# Swaps in an antibody Fv modelled against a Pandoraea permease

The binder covers two neighboring patches on a Pandoraea permease, whose sequence here may represent only one domain. One is the end of the last helix, rich in positive charge and finishing in a short tail of small residues. The other is a polar loop leading into a tryptophan.

Target: MPLSPPDFIGILGAAFVVLAYFLNQTDRLSSGDWRFPAINLSGSALITVSLVYNPNPASLLIEIFWGAISLYGLQKTLRRASA

Starting Fv: VH: QVQLPESGPRLVKPSETLSLTCSVSGESISSIYSTWTWIRQHPGKGLEWIGNINTFEIPHYSPSLKTRLTISIDTSKNQFYLRLNSATAADTAVYYCARVGPYYDENGNLYYVMDVWGQGTTVTVSS VL: DIVMTQSPLSLPVTPGEPASISCRSSQSLEDLDGENDLDWYLQKPGQSPQLLIYLASNRASGVPDRFSGSGSGTYFTLKISRVEAEDVGVYYCMQTFHPPQTFGQGTKVEIK

In silico complex, binder last:
Amino acid sequence: MPLSPPDFIGILGAAFVVLAYFLNQTDRLSSGDWRFPAINLSGSALITVSLVYNPNPASLLIEIFWGAISLYGLQKTLRRASA
Amino acid sequence: QVQLPESGPRLVKPSETLSLTCSVSGESISSIYSTWTWIRQHPGKGLEWIGNINTFEIPHYSPSLKTRLTISIDTSKNQFYLRLNSATAADTAVYYCARVGPYYDENGNLYYVMDVWGQGTTVTVSS
Amino acid sequence: DIVMTQSPLSLPVTPGEPASISCRSSQSLEDLDGENDLDWYLQKPGQSPQLLIYLASNRASGVPDRFSGSGSGTYFTLKISRVEAEDVGVYYCMQTFHPPQTFGQGTKVEIK
């Protein structure tokens, strides 16, 4: 079955999330760095765009959770950084 | 290593604009995400946060000053600036610039802390 | 604005003895992770402020072990286990939980 443009957008989003996790686990990007939650939030946003066209209950649940955690993380890191 | 010398006129007349420059040496103002901060200290008093500007040139101002206050950044000169319009005697203070930047603990965890301060410059607003 | 209240405002101490400074905020500084957005600074006579403690309890690099921070929510304490002559100056707490960032009034520590 051929992949549609929304599928590629979702794959790119998944790549962002995996990349952020990989960089964090190899000590190349700290979770305290604003870029860590920013990459995760960007990835989550891209996956959500894909889910508009191809809804999936498990993926929607994960994105609600991951999007909320990433947004909290971004606000927290930027709050300290904006002192 | 990183240093933040402040400069500008020591005497400002009432109603004129108080203008200060913070020169950043030892690192590029744009190379790593940081927030460049102005703090002041009135004679015999404590510290007061005035405002800041981040690497993306987004400023934040103290509500008490924001109608008169402009903070800007010039990455090509590696400097950031304080401009306070309509100066009064109440603006007489020592003005500090400071950096809120990345700070790594012994375990590699990153935090943002205000770890670098300038030496301070005294500005007197008097006729 | 979050009001930060320090106590005492003046603290004469004998060298070698402990000292304790408190800081109270008008609202909780604790986030969902249990971290408290409160930092402590020392301004020695004639100098710029320097960071001592960040996030309520973490000592900054180069700060002696005799300094420790504690507390959560709305009440925080900076302790010096044995005051030395070089510890004189004015101590400030600062909250970074919500702009505008605000400082306590300062606690002047001096040798009696």
């Amino acid at each position: 079955m051929p992949l549609s443009p929304p599928d590629f957008i979702g794959i790119l989003g998944a790549a962002f999330v995996v990349l952020a996790y990989f960089l964090n686990q190899t000590d190349r990007l700290s979770s305290g760095d604003w870029r860590f939650p920013a990459i995760n939030l960007s990835g989550s946003a891209l996956i959500t765009v894909s889910l508009v066209y191809n809804p999936n209950p498990a993926s929607l649940l994960i994105e609600i959770f991951w999007g909320a955690i990433s947004l909290y993380g971004l606000q927290k890191t930027l709050r300290r950084a904006s002192a | 290593q990183v240093q933040l010398p402040e400069s500008g006129p020591r005497l400002v007349k009432p109603s004129e604009t108080l203008s200060l420059t913070c020169s950043v040496s030892g690192e590029s103002i744009s190379s790593i995400y940081s927030t460049w901060t102005w703090i002041r200290q009135h004679p015999g008093k404590g510290l007061e946060w005035i405002g800041n500007i981040n690497t993306f040139e987004i400023p934040h101002y103290s509500p008490s000053l924001k109608t008169r206050l402009t903070i800007s950044i010039d990455t090509s000169k590696n400097q950031f600036y304080l401009r306070l319009n309509s100066a009064t005697a109440a603006d007489t203070a020592v003005y500090y610039c400071a950096r809120v930047g990345p700070y790594y603990d012994e375990n590699g965890n990153l935090y943002y802390v205000m770890d670098v301060w300038g030496q301070g410059t005294t500005v007197t607003v008097s006729s | 604005d979050i009001v930060m209240t320090q106590s005492p405002l003046s603290l004469p101490v004998t060298p070698g003895e402990p000292a304790s400074i408190s800081c109270r905020s008008s609202q909780s500084l604790e986030d969902l992770d249990g971290e408290n957005d409160l930092d402590w600074y020392l301004q020695k006579p004639g100098q710029s402020p320097q960071l001592l403690i960040y996030l309520a309890s973490n000592r900054a690099s180069g700060v002696p072990d005799r300094f420790s921070g504690s507390g959560s929510g709305t009440y925080f304490t900076l302790k010096i286990s044995r005051v030395e002559a070089e510890d004189v100056g004015v101590y400030y707490c600062m909250q970074t939980f919500h702009p505008p960032q605000t400082f306590g009034q300062g606690t002047k520590v001096e040798i009696k």

All structures and effects on binding come from computational prediction, and none is measured. Numbering runs sequentially along each chain rather than following an antibody scheme. Binder residues are labelled VH or VL, and each mutant is compared with the template, the best design up to that point.

Initially, acidic residues in CDR-L1 pair with target Lys76 and Arg79, while VH residues hydrogen-bond to the backbone of the target's Ala81–Ala83 tail. VH also contacts target Ser30 to Trp34.

## 1. VL p.Gln101Arg

VL Gln101, in CDR-L3, rests against target Ala83. The swap to arginine is predicted to destabilize the complex, and the template stays. The mutant has no reliable bound arrangement, but a longer, positive side chain plausibly suits a site near target Arg79 and Arg80 poorly.

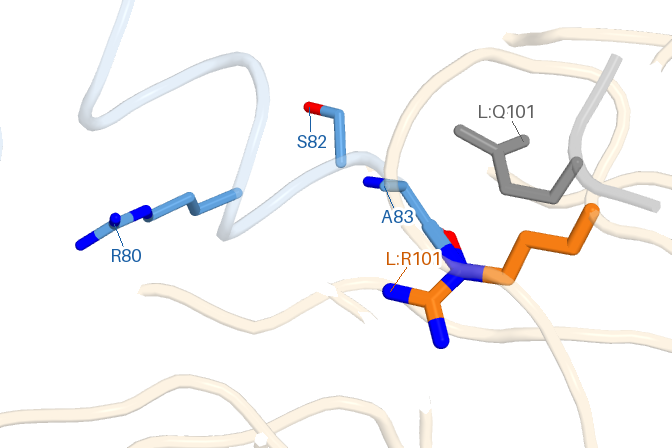
VL p.Gln101Arg near target Arg80, Ser82 and Ala83, with the old side chain gray, the new one orange and target residues blue, as in all close-ups. The close-ups each come from a single predicted structure, whose polar contacts are dashed; the description keeps to bonds found in a majority of the models.

## 2. VL p.Asn36Ser

VL Asn36 lies in CDR-L1 without a consistent target contact. The mutant ranks better and becomes the template.

The serine does not engage the target either. However, VL Asp31 exchanges its salt bridge with target Lys76 for packing and hydrogen bonding with Tyr72, and VL Gln101 gains a bond to the target Ser82 backbone. Meanwhile VH Tyr33 and Thr37 release target Leu78 and Ala83, respectively. The smaller side chain may let CDR-L1 settle differently.

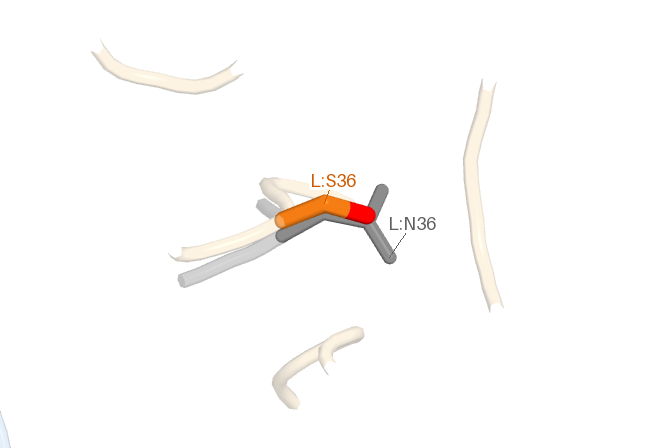
VL p.Asn36Ser, with no target residue near enough to draw.

## 3. VL p.Asp31Gln/p.Leu32Ala

In CDR-L1, VL Asp31 hydrogen-bonds to target Tyr72, lies against Tyr72 and Lys76, and pairs with Arg79. VL Leu32 also leans on that tyrosine. Together the swaps are computed to be strongly unfavorable and are dropped. No dependable pose emerges. Losing both a complementary charge and nonpolar bulk could explain this, though their shares are unknown.

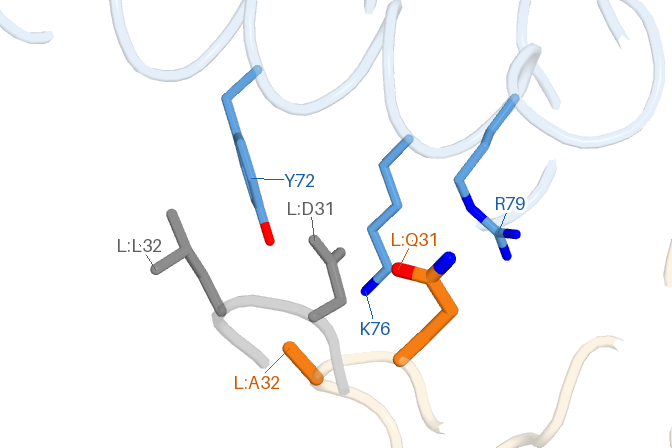
VL p.Asp31Gln/p.Leu32Ala beside target Tyr72, Lys76 and Arg79.

## 4. VH p.Tyr104Asn/p.Leu110Pro

Both positions belong to CDR-H3. VH Tyr104 has no lasting target contact, whereas VH Leu110 covers target Gly32 and Asp33 and bonds through its backbone to Ser30. This mutant ranks far worse and is discarded. Its placement is uncertain. Proline lacks an amide hydrogen and restricts the backbone, which might disrupt the loop contact, but the tyrosine could also support CDR-H3.

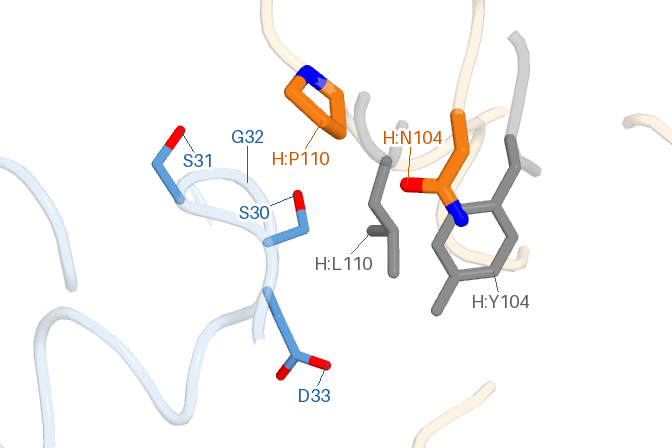
VH p.Tyr104Asn/p.Leu110Pro with target Ser30, Ser31, Gly32 and Asp33.

## 5. VH p.Gly108Arg / VL p.Pro99Phe

VH Gly108, in CDR-H3, only grazes target Ser30, and VL Pro99, in CDR-L3, makes no regular contact. The pair is predicted to stabilize the complex and is carried forward.

VH Arg108 reaches target Asp27, packing against it and forming a salt bridge, while VL Phe99 stays unengaged. VL Asp37 gains packing on target Arg80, although VH Asn52 and Val100 each give up a tail contact. Matching the acidic loop residue is a plausible benefit, but neither swap is tested alone.

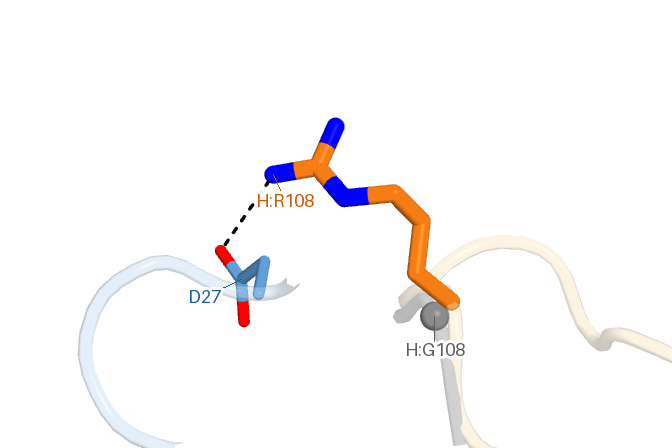
VH p.Gly108Arg next to target Asp27.

## 6. VL p.Gln101Arg

VL Gln101 now hydrogen-bonds to the target Ser82 backbone as well as touching Ala83. Arginine is computed to be highly unfavorable, leaving the template unchanged. The complex cannot be modelled with confidence, consistent with a poor match of size or charge beside the tail.

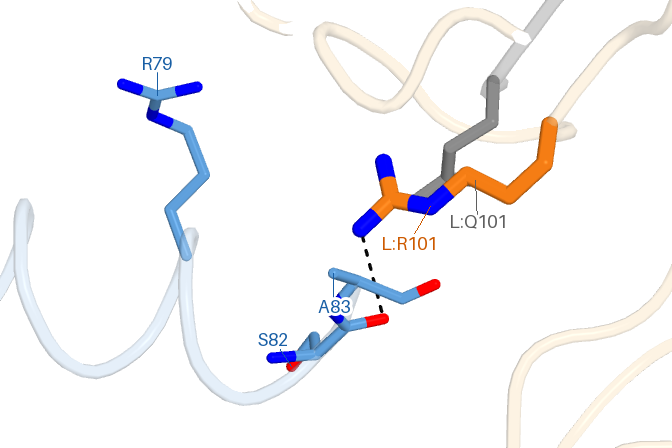
VL p.Gln101Arg with target Arg79, Ser82 and Ala83.

## 7. VH p.His60Asn

VH His60 sits in CDR-H2 with no persistent target contact. The swap is computed to be favorable and joins the template. Asparagine makes no steady contact either, so the contacts leave the gain unexplained.

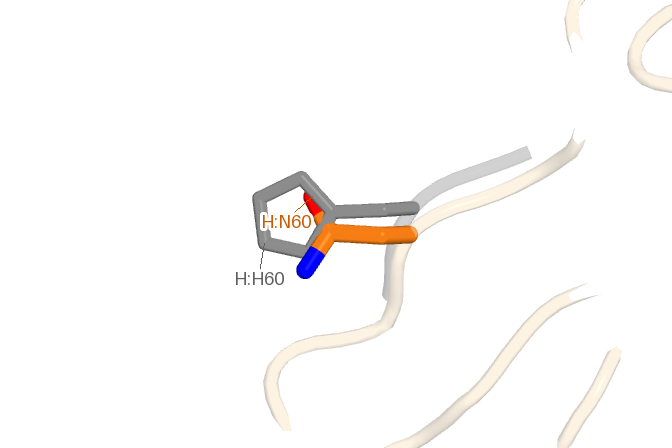
VH p.His60Asn, with no target residue within drawing range.

## 8. VH p.Val100Ile / VL p.Phe97Asp

VH Val100, in CDR-H3, touches target Ala83, and VL Phe97, in CDR-L3, lies along target Arg79. The combination ranks much worse and is not kept.

The isoleucine retains the alanine contact, and the aspartate forms a salt bridge with target Arg79. VL Asp31 and Glu35 gain bridges to target Arg80, but VL Asp31 leaves Tyr72 and VH Thr35 stops packing on Ser82. Extra charge pairs apparently fail to offset the lost aromatic packing or the added bulk beside the tail.

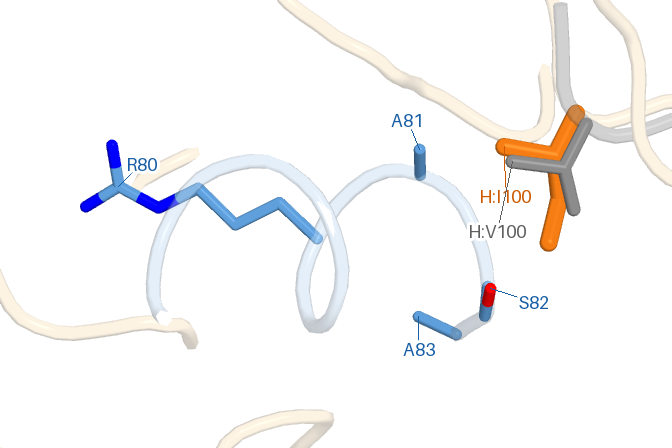
VH p.Val100Ile among target Arg80, Ala81, Ser82 and Ala83.

## 9. VL p.Leu55Pro/p.Phe97Leu

VL Leu55, in CDR-L2, brushes target Arg80, while VL Phe97 packs against Arg79. These swaps are predicted to destabilize the complex markedly, so the template stands.

The leucine still meets target Arg79, and the proline has no steady contact. VH Val100 and Leu110 gain packing, but VL Asp31 and Asp33 lose their hydrogen bonds to target Tyr72. Both mutants lacking VL Phe97 loosen the hold on that tyrosine, hinting at a role for the ring, although each carries a second swap.

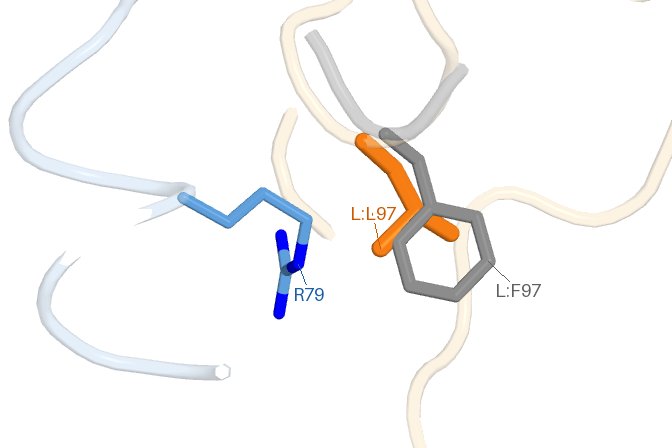
VL p.Phe97Leu against target Arg79.

## 10. VL p.Gln101Arg

Here VL Gln101 bonds to the backbone of target Ser82 and Ala83 and packs against the latter. The mutant ranks worse and is set aside.

Arginine keeps the packing but bonds to the target Arg79 backbone instead. VH Thr37, Asn52 and Val100 regain tail contacts, while VL Asp37 loses packing on target Arg80. Glutamine's shorter, neutral amide seems the better fit.

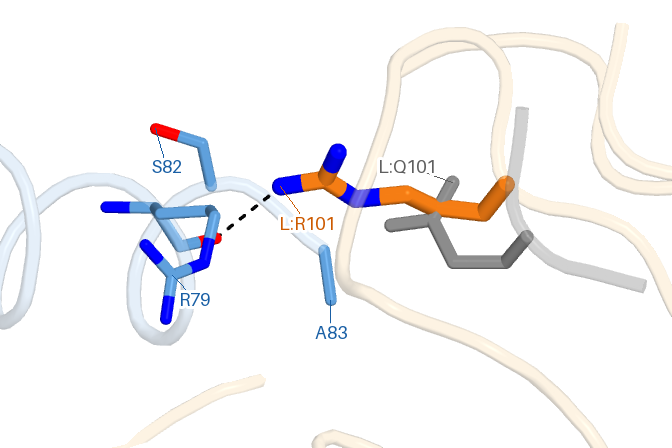
VL p.Gln101Arg alongside target Arg79, Ser82 and Ala83.

## 11. VL p.Asp37Ser/p.Thr96Asp

VL Asp37, in CDR-L1, forms salt bridges with target Arg79 and Arg80 and packs on Arg80. VL Thr96, in CDR-L3, touches target Ala83. The pair is computed to be unfavorable and is not adopted.

The serine only hydrogen-bonds to target Arg79. The new aspartate keeps the Ala83 contact and adds a salt bridge and backbone bond to Arg79, while VL Asp31 loses that arginine and Tyr72. Despite some added VH contacts, relocating the charge appears to serve the helix less well.

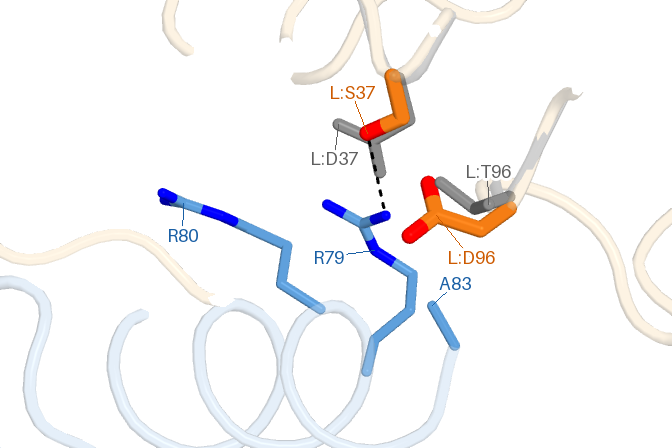
VL p.Asp37Ser/p.Thr96Asp around target Arg79, Arg80 and Ala83.

## 12. VH p.Thr35Ile

VH Thr35, in CDR-H1, hydrogen-bonds to the target Ala81 backbone and sits against Ser82. Isoleucine is predicted to destabilize the complex severely and is rejected. No trustworthy pose results. Replacing the hydroxyl with a larger nonpolar group probably removes the bond and crowds the tail.

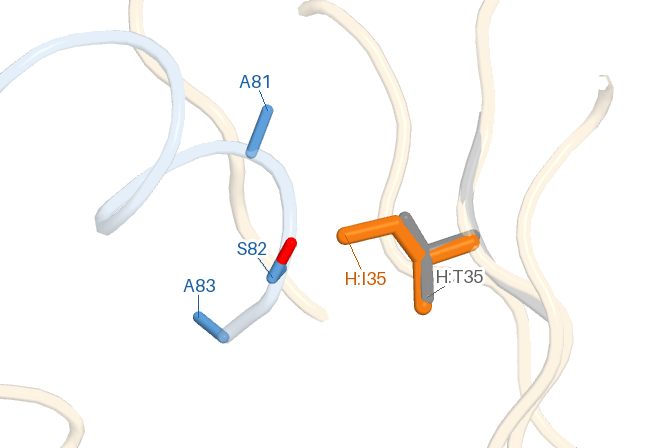
VH p.Thr35Ile, overlaid on the earlier design's pose, with target Ala81, Ser82 and Ala83.

## 13. VH p.Tyr112Pro

VH Tyr112, in CDR-H3, lies across target Arg80 and Ala81. With proline the design ranks far worse, and the template is retained. The bound arrangement is unresolved. Proline removes a broad aromatic surface and may also distort the loop.

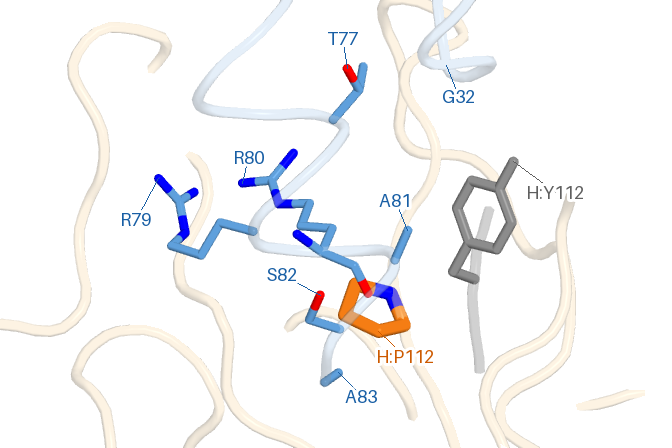
VH p.Tyr112Pro, overlaid on the earlier design's pose, near target Gly32, Thr77 and Arg79 through Ala83.

## 14. VH p.Ser28Pro / VL p.Ala60Phe

Neither VH Ser28, in CDR-H1, nor VL Ala60, in CDR-L2, contacts the target consistently. The mutant is predicted to stabilize the complex and becomes the template.

The new residues also remain unengaged, though VH Leu110 regains packing on target Asp33. An indirect effect on loop shape is possible, but the contacts explain little and cannot single out either swap.

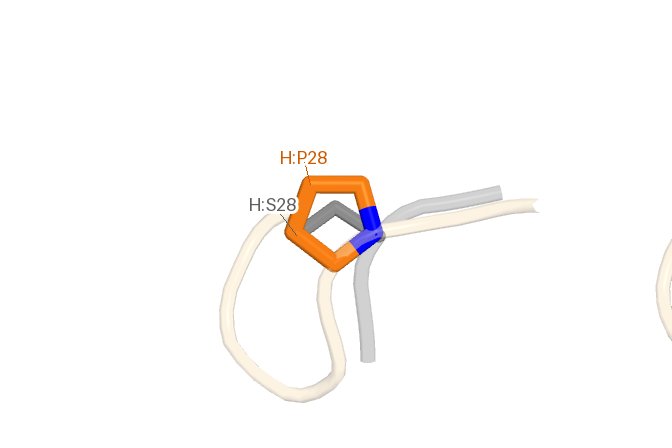
VH p.Ser28Pro, with no target residue close enough to show.

## 15. VH p.Ser31Ala / VL p.Gln101Arg

VH Ser31, in CDR-H1, has no steady target partner, while VL Gln101 holds the backbone of target Ser82 and Ala83. The pair is computed to be very unfavorable and is dropped.

The alanine makes no regular contact. Arginine bonds to the backbone of target Arg79 and Ser82 and packs on Ala83 without bonding to it. Earlier single swaps implicate the arginine, though the alanine may contribute.

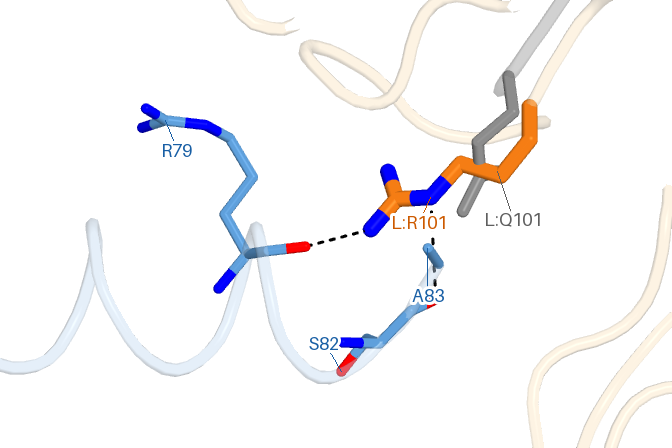
VL p.Gln101Arg close to target Arg79, Ser82 and Ala83.

## 16. VH p.Glu57Gly / VL p.Gln101Arg

VH Glu57, in CDR-H2, lacks a stable target contact, and VL Gln101 holds the tail as before. This mutant ranks worse, so neither swap is kept.

The glycine stays unengaged, and arginine again trades the target Ala83 bond for one to Arg79. VL Phe99 gains packing on target Ser82, which apparently does not compensate.

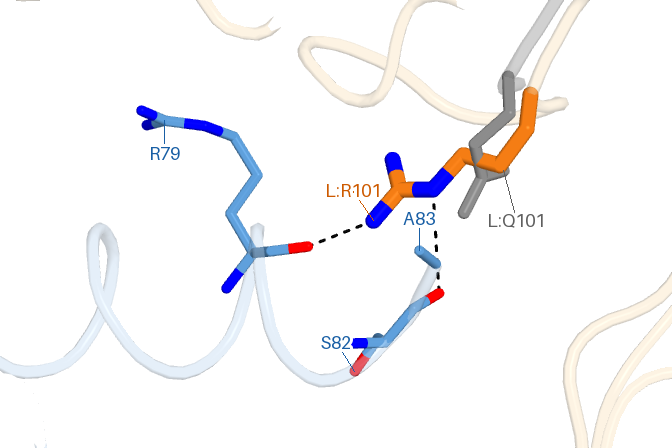
VL p.Gln101Arg shown with target Arg79, Ser82 and Ala83.

## 17. VL p.Gln101Arg

The swap is made alone on the current template, where VL Gln101 bonds to target Ser82 and Ala83. It is predicted to destabilize the complex greatly and is discarded.

Arginine bonds to the backbone of target Arg79 and Ser82. VH Thr37, Asn52 and Val100 gain tail contacts, and VL Asp37 loses packing on target Arg80. Arginine fares worse on every template tried, suggesting that its length and charge outweigh any added contacts.

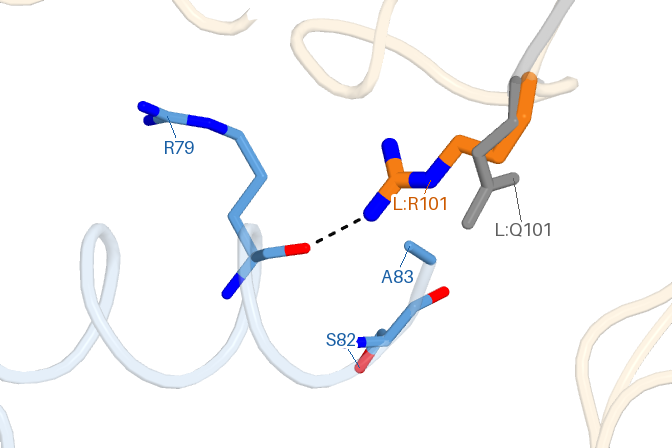
VL p.Gln101Arg facing target Arg79, Ser82 and Ala83.

## The best design and what the target wants

Mutant 14 is the best overall, ranking far better than the start with a confidently predicted interface. It carries VH p.Ser28Pro/p.His60Asn/p.Gly108Arg and VL p.Asn36Ser/p.Ala60Phe/p.Pro99Phe. Of these, only VH Arg108 contacts the target steadily.

Final Fv: VH: QVQLPESGPRLVKPSETLSLTCSVSGEPISSIYSTWTWIRQHPGKGLEWIGNINTFEIPNYSPSLKTRLTISIDTSKNQFYLRLNSATAADTAVYYCARVGPYYDENRNLYYVMDVWGQGTTVTVSS VL: DIVMTQSPLSLPVTPGEPASISCRSSQSLEDLDGESDLDWYLQKPGQSPQLLIYLASNRFSGVPDRFSGSGSGTYFTLKISRVEAEDVGVYYCMQTFHFPQTFGQGTKVEIK

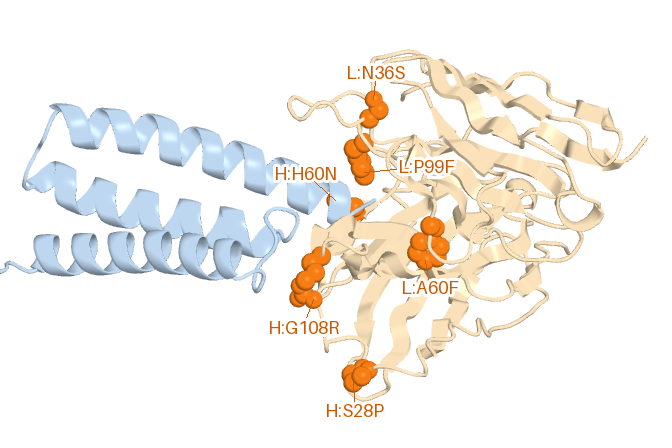
The whole final complex, with the target pale blue, the binder pale orange and side chains differing from the start as orange spheres.

Along the target helix, the predictions favor acidic residues at VL 31, 33 and 37 facing Lys76, Arg79 and Arg80. Packing accompanies these charges: VL Leu32 on target Tyr72, and the rings of VL Phe97 and VH Tyr112 on the arginines. Much of this evidence comes from paired swaps.

At the target tail, they favor compact, neutral hydrogen-bonding side chains, especially VH Thr35 and VL Gln101, with VH Asn52 also bonding and VH Val100 beside Ala83. On the other patch, the best model places VH Arg108 against target Asp27, VH Leu110 against Ser30 and Asp33, and the untested aromatics VH Tyr33 and Phe56 against Trp34.

The predictions argue against arginine at VL 101, isoleucine at VH 35, proline at contacting CDR-H3 positions, and stripping acidic residues from CDR-L1. They favor preserving the central contacts while varying nearby positions that have little or no hold on the target.